Side-chain replacements in a minibinder against an IS200-like transposase domain

The surface that the binder covered on its target, a transposase IS200-like domain-containing protein, was made of several β-strands, their neighbouring loops and a helix near the C-terminus. The binder had 69 residues arranged in three helices. All structures and outcomes described here were computed, and none was measured in the laboratory.

Target sequence: MSRDVDSNHNVTFDCKYHVVFCPKYRRKVLVEPIDERLKALLSEKATYIQAEIVEMEIMPDHVHLLIKCDPQYGIHKVVKQLKGYTSKVLRDEFKSLKSRLPSLWTNSYFVATVGTVQLDVIKKYIEEQKSR

Starting binder: SRERWLHRIIETIALTAWLNSLYFSDDELEEVAELYKIGSRALEKGDEKVLKEVISKLAPFLERVLANQ

The predicted pose of the binder on its target:
């Protein structure tokens, strides 16, 4: 019996990512009622594409998500799907977003893995590198 | 490993800048994202020198966040 065939059935997905993206021109548009609608749309789309949003923070000028996803599907594909869906629906539902912005989100976004370092440790490292 | 440690510093600074996006222009945030990509490629190559160079370029971004808290 080939081991290769059986090994594909037991992949455990433990890939968590910090994701940050911003409205075009950094407009502070993610406020009531848009922020609540955005939360619902992100949750709906993530479920549909089988990605898990572990944490969600919506600020007027940016979105921060902690996401688990299948590494075979890929975090960048997840982010593009979330951004595209929410931009389309929110701009259709809120005419101010459609009339004021050529798109809801900037083209760029930021993705990092989980495993941060405390800021105090980083400050100490940077200061030690400056010493002469 | 040393390289993974340096890369985690890079990730933390870059994330911190993006979470504090109000203090930065679109061009500055894009620069942070590009520096993070350079750091990730340096980690894959085990290039400690480039990892340290990326941190030195990212340090001013962290300093701006800290100055505004």
């Amino acid at each position: 019996m080939s081991r290769d065939v059986d090994s594909n059935h037991n992949v455990t997905f433990d890939c968590k990512y910090h994701v940050v993206f911003c409205p075009k021109y950094r407009r502070k548009v993610l406020v009531e009622p848009i922020d609540e609608r955005l939360k619902a749309l992100l949750s709906e789309k993530a479920t549909y594409i089988q990605a898990e949003i572990v944490e969600m923070e919506i600020m007027p000028d940016h979105v921060h998500l902690l996401i688990k996803c299948d590494p075979q599907y890929g975090i960048h594909k997840v982010v593009k799907q979330l951004k595209g869906y929410t931009s389309k629906v929110l701009r259709d539902e809120f005419k101010s977003l459609k009339s004021r912005l050529p798109s809801l989100w900037t083209n760029s976004y930021f993705v990092a893995t989980v495993g941060t370092v405390q800021l105090d440790v980083i400050k100490k490292y940077i200061e030690e590198q400056k010493s002469r | 490993s040393r390289e993974r440690w340096l890369h985690r510093i890079i990730e933390t600074i870059a994330l911190t800048a993006w979470l504090n996006s109000l203090y930065f222009s679109d061009d500055e945030l894009e620069e942070v994202a590009e520096l993070y990509k350079i750091g990730s490629r340096a980690l894959e190559k085990g290039d400690e020198k480039v990892l340290k160079e990326v941190i030195s370029k990212l340090a001013p971004f962290l300093e701006r966040v800290l100055a505004n808290q």

Each mutant was made from, and compared with, the parent sequence, meaning the best binder up to that point.

1. L15Q put a polar amide in place of Leu15, which lay in the binder's first helix against target His18 and Phe110. The result was a far looser predicted binder than the parent sequence. It could not be placed reliably on the target, perhaps because this aromatic patch needed a hydrophobic partner.

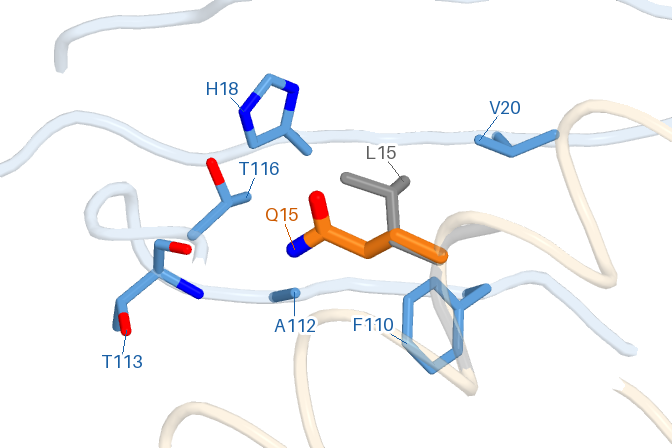
L15Q overlaid on the parent's pose near target His18 and Phe110, with the old side chain gray, the new one orange and target residues blue. Only one of the repeated predictions is pictured each time, with dashes for its possible hydrogen bonds; the text follows the consensus of the predictions, so the two can differ.

2. E11F replaced Glu11, a first-helix residue hydrogen-bonded to target Thr113, including its backbone. This form was predicted to grip the target far less tightly. No dependable bound structure emerged, plausibly because a phenyl ring cannot supply those hydrogen bonds.

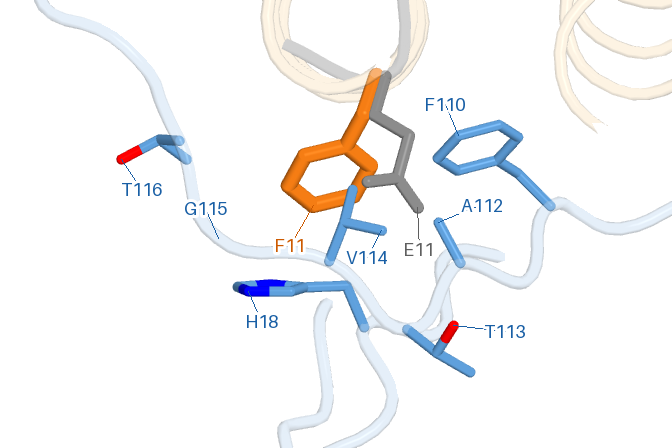
E11F beside target Ala112, Thr113 and Val114.

3. L29Y enlarged Leu29, which rested against target Arg26 from the second helix. With this replacement, predicted binding weakened. The mutant's position on the target was uncertain, so crowding by the larger ring was only a possible cause.

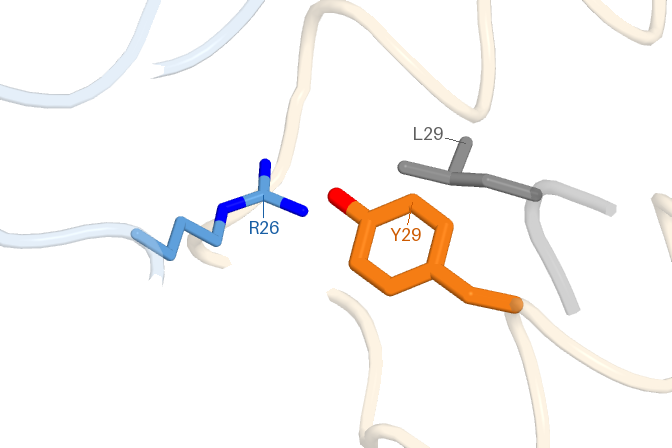
L29Y next to target Arg26.

4. Y36L removed the ring of second-helix Tyr36, which touched target Phe110. The complex was expected to form far less readily. With no trustworthy bound arrangement, there were no new contacts to explain the loss.

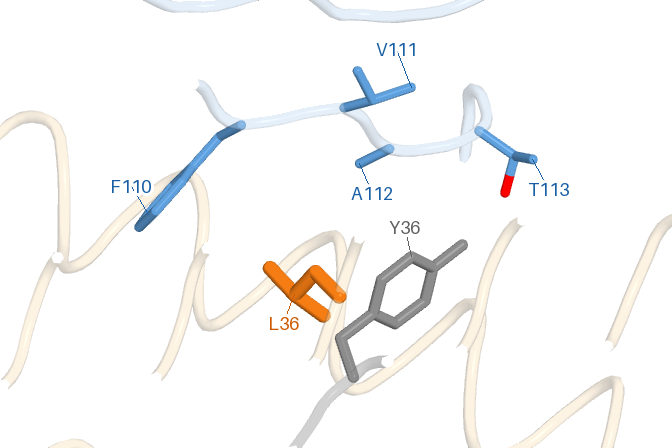
Y36L near target Phe110 and Ala112.

5. L19K placed a positive charge in the first helix, where Leu19 had contacted target Val20 and His64. According to the model, it likely enhanced binding, and the mutant became the parent sequence. Lys19 kept only the histidine contact, but its charge may have suited nearby target Glu57.

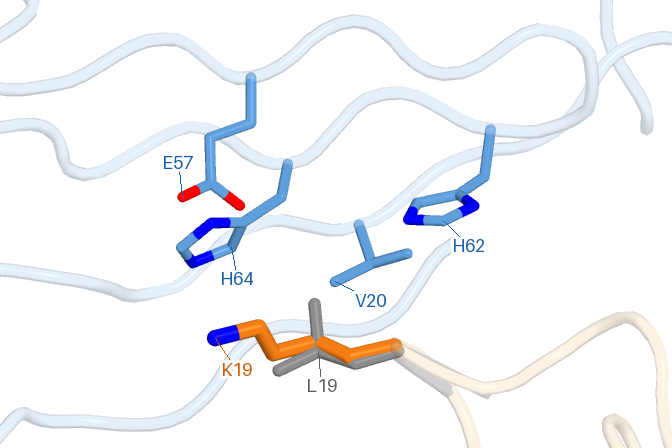
L19K among target Val20, Glu57 and His64.

6. L15M exchanged the leucine lying on target His18 and Phe110 for an unbranched hydrophobic residue. This gave a looser predicted binder. Met15 touched the same pair, and binder Lys19 gained a salt bridge to target Glu57, so the contacts did not explain the decline. Flexible methionine may have fitted less snugly.

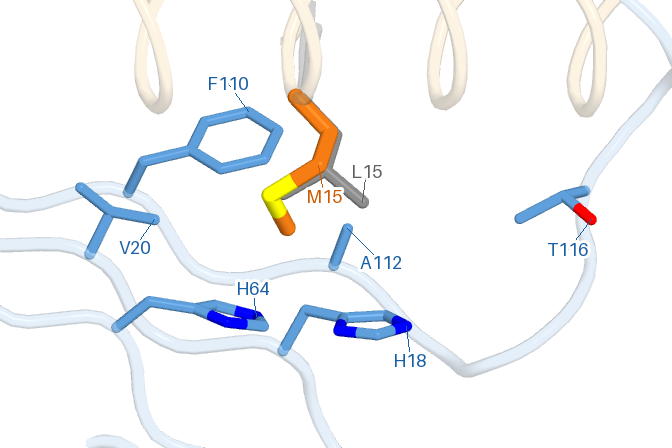
L15M against target His18 and Phe110.

7. L62Y+L66A altered the third helix, where Leu62 grazed target Leu119, Ile122 and Ile126, and Leu66 leaned on target Lys123. This form gripped less tightly in the model. Tyr62 hydrogen-bonded to the backbone of target Leu119 and met Ile122, Lys123 and Ile126, whereas Ala66 made no lasting contact. The loss may have outweighed the gain, but neither replacement was tried alone.

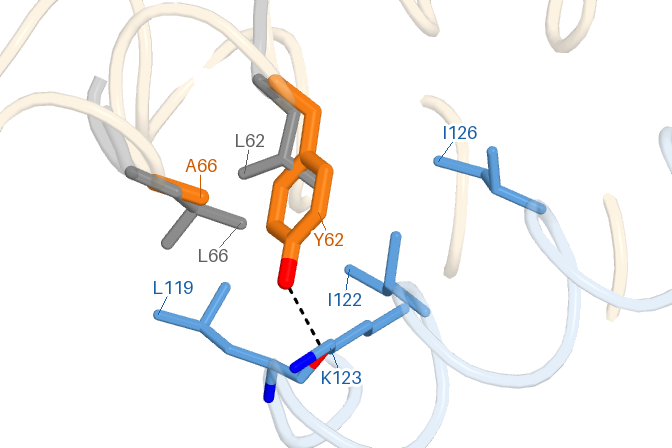
L62Y+L66A along target Leu119, Ile122, Lys123 and Ile126.

8. Y36D substituted a short acid for Tyr36, which in this parent sequence touched target Phe110 and Ala112. On its introduction, predicted binding stayed about the same, and tyrosine was kept. Asp36 still reached target Phe110. Why aspartate was tolerated when leucine was not remained unclear, though the two were tried in different parent sequences.

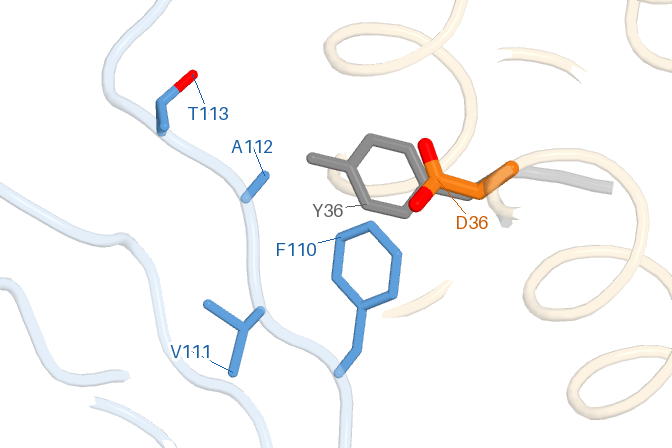
Y36D beside target Phe110 and Ala112.

9. D26E lengthened second-helix Asp26, which lay against target Arg26 and formed a salt bridge with it. The complex was predicted to form about as readily, and the parent sequence stood. Glu26 only brushed target Tyr25, Arg26 and Thr106, suggesting that the bridge had contributed little.

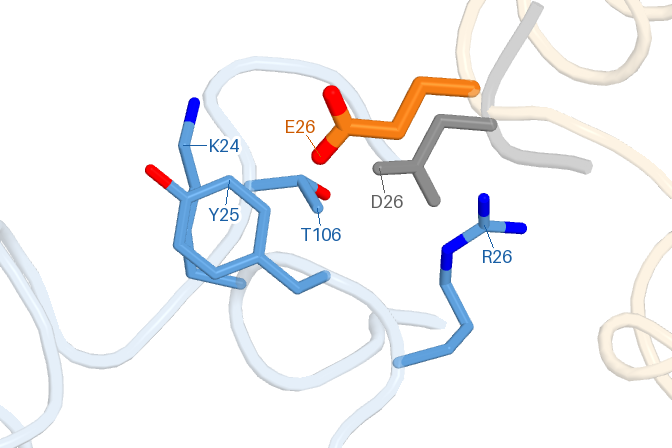
D26E near target Tyr25, Arg26 and Thr106.

10. L62F put a ring where Leu62 skimmed target Leu119, Ile122 and Ile126. By the model's account, it likely had little effect on binding, and it was not adopted. Phe62 settled against all three and target Lys123, showing that added contact need not improve a prediction.

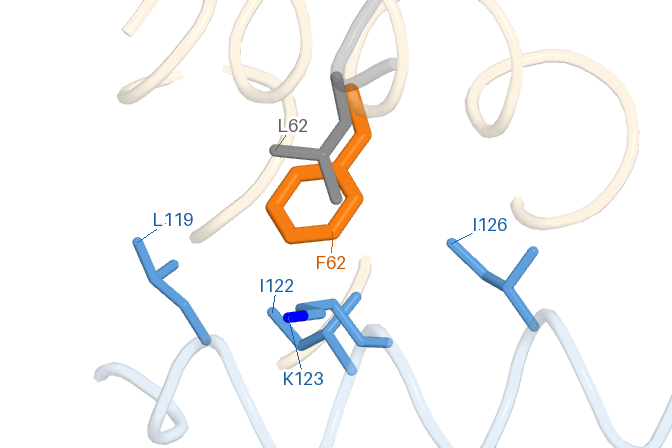
L62F facing target Leu119, Ile122, Lys123 and Ile126.

11. W18F shrank first-helix Trp18, which spanned target Val20, Cys22, Tyr109 and Phe110. The resulting binder was computed to be far looser. Phe18 reached only target Val20 and Phe110, so a single ring was probably too small for the patch.

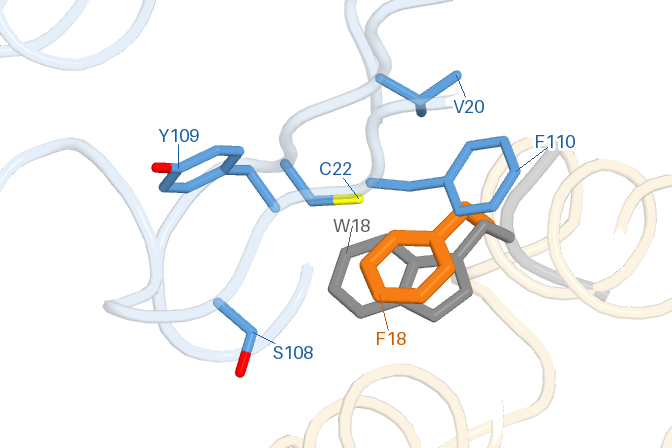
W18F with target Val20, Cys22, Tyr109 and Phe110.

12. L62V shortened the leucine that lightly touched target Leu119, Ile122 and Ile126. This form was expected to grip about as tightly, and leucine stayed. Val62 made only glancing contact with target Leu119 and Ile126, again suggesting that little depended on this position.

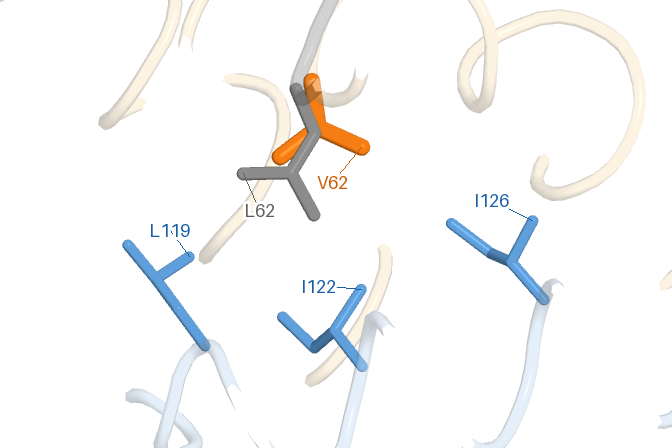
L62V opposite target Leu119, Ile122 and Ile126.

13. A59L added bulk in the third helix, where Ala59 met target Ile126. Once it was introduced, modelled binding weakened. Leu59 kept that contact, and binder Trp5, Arg8 and Leu62 gained packing against target Val121, Val117 and Leu119, respectively. However, binder Glu63 lost its salt bridge to target Lys130, hinting that the larger residue had shifted the binder.

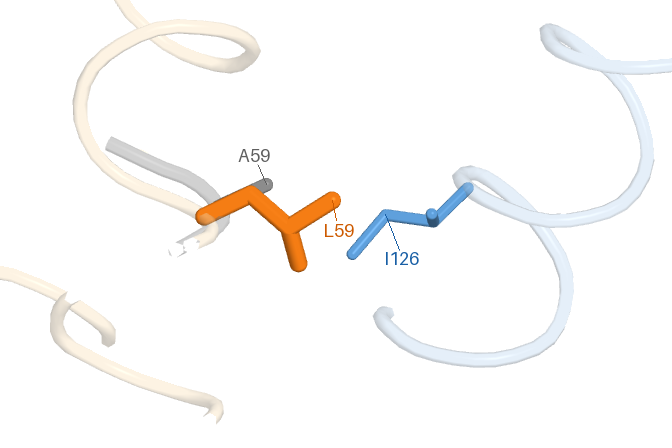
A59L next to target Ile126.

14. E11L+L15N changed both Glu11, which touched target Ala112 and hydrogen-bonded to Thr113, and Leu15, which covered target His18 and Phe110. The complex was predicted to form far less readily. No reliable placement was found. Lost hydrogen bonds and lost hydrophobic packing could both have contributed, but their effects were not separable.

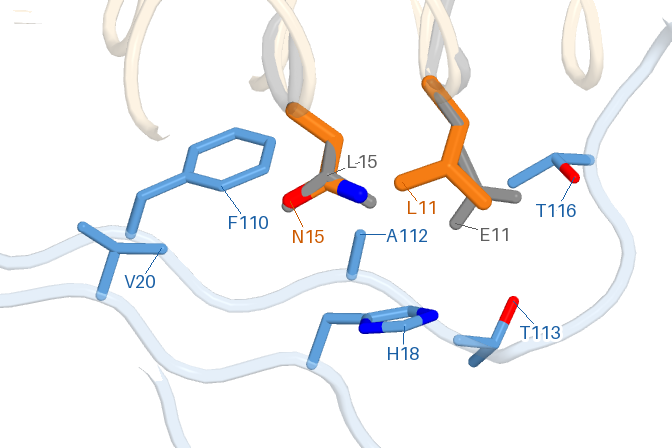
E11L+L15N overlaid on the parent's pose near target His18, Phe110 and Thr113.

15. E11K reversed the charge of Glu11, the partner of target Ala112 and Thr113. The model indicated that it likely enhanced binding greatly, and it joined L19K in the parent sequence. Lys11 packed against both residues, kept the hydrogen bonds to target Thr113 and added others to the backbone of target Val114 and Gly115. Its long chain and amino group probably suited the backbone carbonyls there, to which neither glutamate nor phenylalanine side chains normally donate hydrogen bonds.

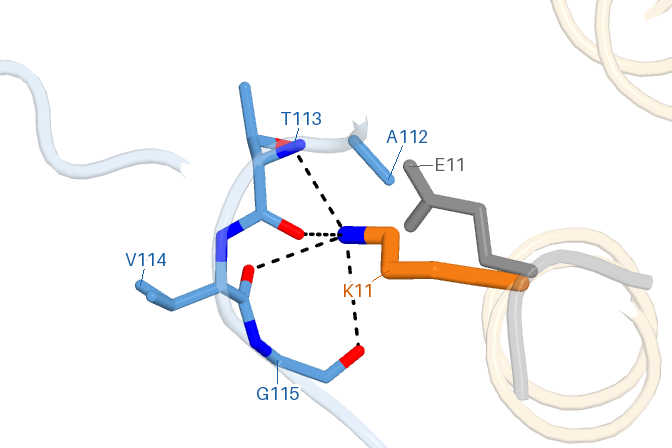
E11K beside target Ala112, Thr113, Val114 and Gly115.

16. W18V put a small branched residue in place of Trp18, then lying across target Val20, Cys22, Ser108, Tyr109 and Phe110. The outcome was a far looser predicted binder. It sat differently on the target, with Val18 against target Tyr125, which suggested that tryptophan had anchored the original arrangement.

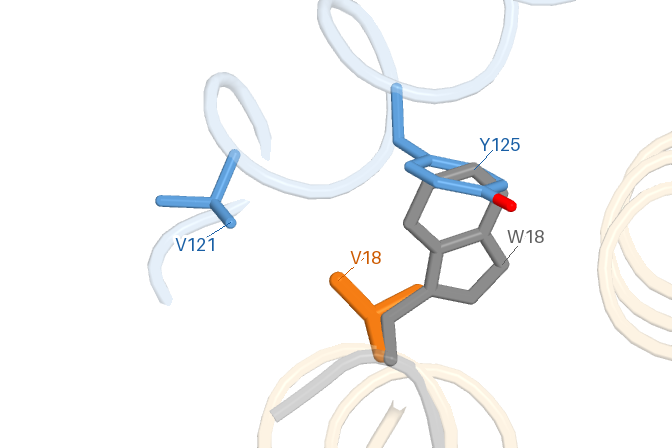
W18V near target Val121 and Tyr125, with the parent binder overlaid on the new pose.

17. W5F+S21P changed first-helix Trp5, which scarcely reached target Val121, and loop residue Ser21, which hydrogen-bonded to target Asp61. This form was predicted to grip more tightly and became the parent sequence. Phe5 rested on target Val121, while Pro21 nestled among target Cys22, Arg26, Asp61 and His62, its backbone hydrogen-bonding to that arginine. Binder Arg8 also gained contact with target Val117, and binder Tyr36 a hydrogen bond to the backbone of target Thr113. Closer packing or a stiffer loop may have helped, but neither replacement could be credited alone.

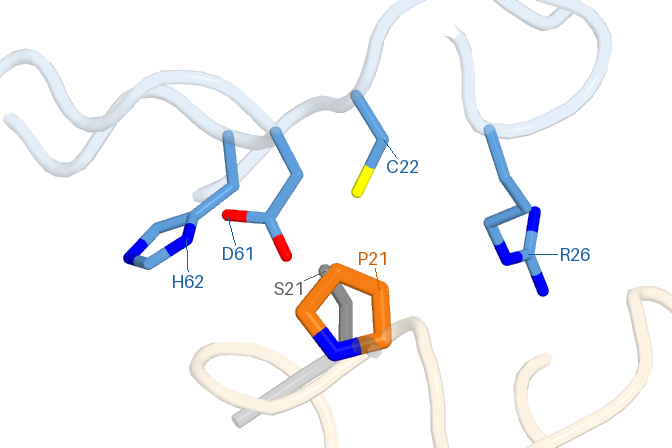
S21P among target Cys22, Arg26, Asp61 and His62.

18. R8E reversed the charge of first-helix Arg8, which lay along target Gly115 and Val117. With this replacement, predicted binding weakened sharply. Glu8 touched only the valine, and binder Tyr36 lost its hydrogen bond to target Thr113. This target loop may have favored a longer, positively charged neighbour.

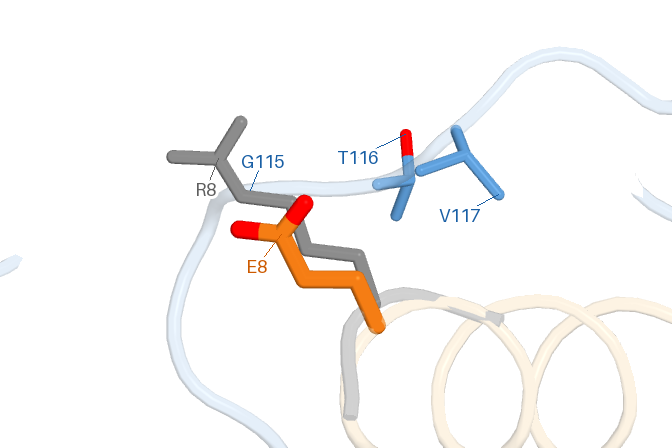
R8E alongside target Gly115, Thr116 and Val117.

The best design overall carried W5F+E11K+L19K+S21P. It was predicted to bind far better than the starting binder, and its interface was modelled with confidence.

Final binder: SRERFLHRIIKTIALTAWKNPLYFSDDELEEVAELYKIGSRALEKGDEKVLKEVISKLAPFLERVLANQ

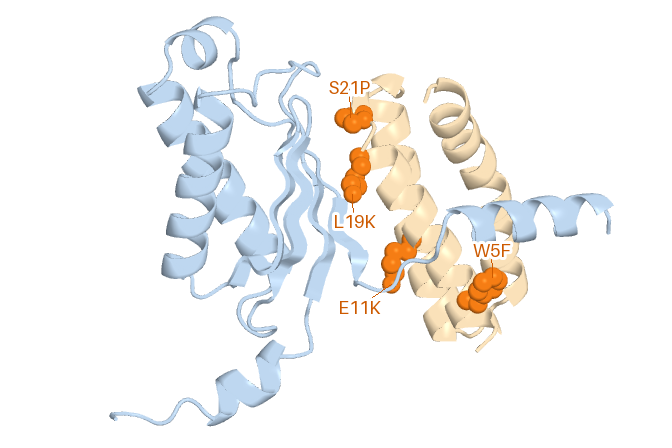
The whole final complex, with the target pale blue, the binder pale orange and side chains that differ from the start as orange spheres.

For this target, the predictions favored an interface carried mainly by the binder's first helix. They called for tryptophan at position 18 across target Val20, Cys22, Tyr109 and Phe110, and leucine at 15 on target His18 and Phe110. Around these they preferred long, positive side chains: binder Lys11 and Arg8 along the target stretch from Thr113 to Val117, and binder Lys19, which in the final model formed a salt bridge to target Glu57 and a hydrogen bond to target His64. Binder Phe5 and Pro21 were favored as a pair, while positions 26 and 62 tolerated the single replacements tried. The changes to avoid in the binder were a smaller residue at 18, glutamine or methionine at 15, phenylalanine at 11, glutamate at 8, leucine at 36, and the bulkier residues tried at 29 and 59.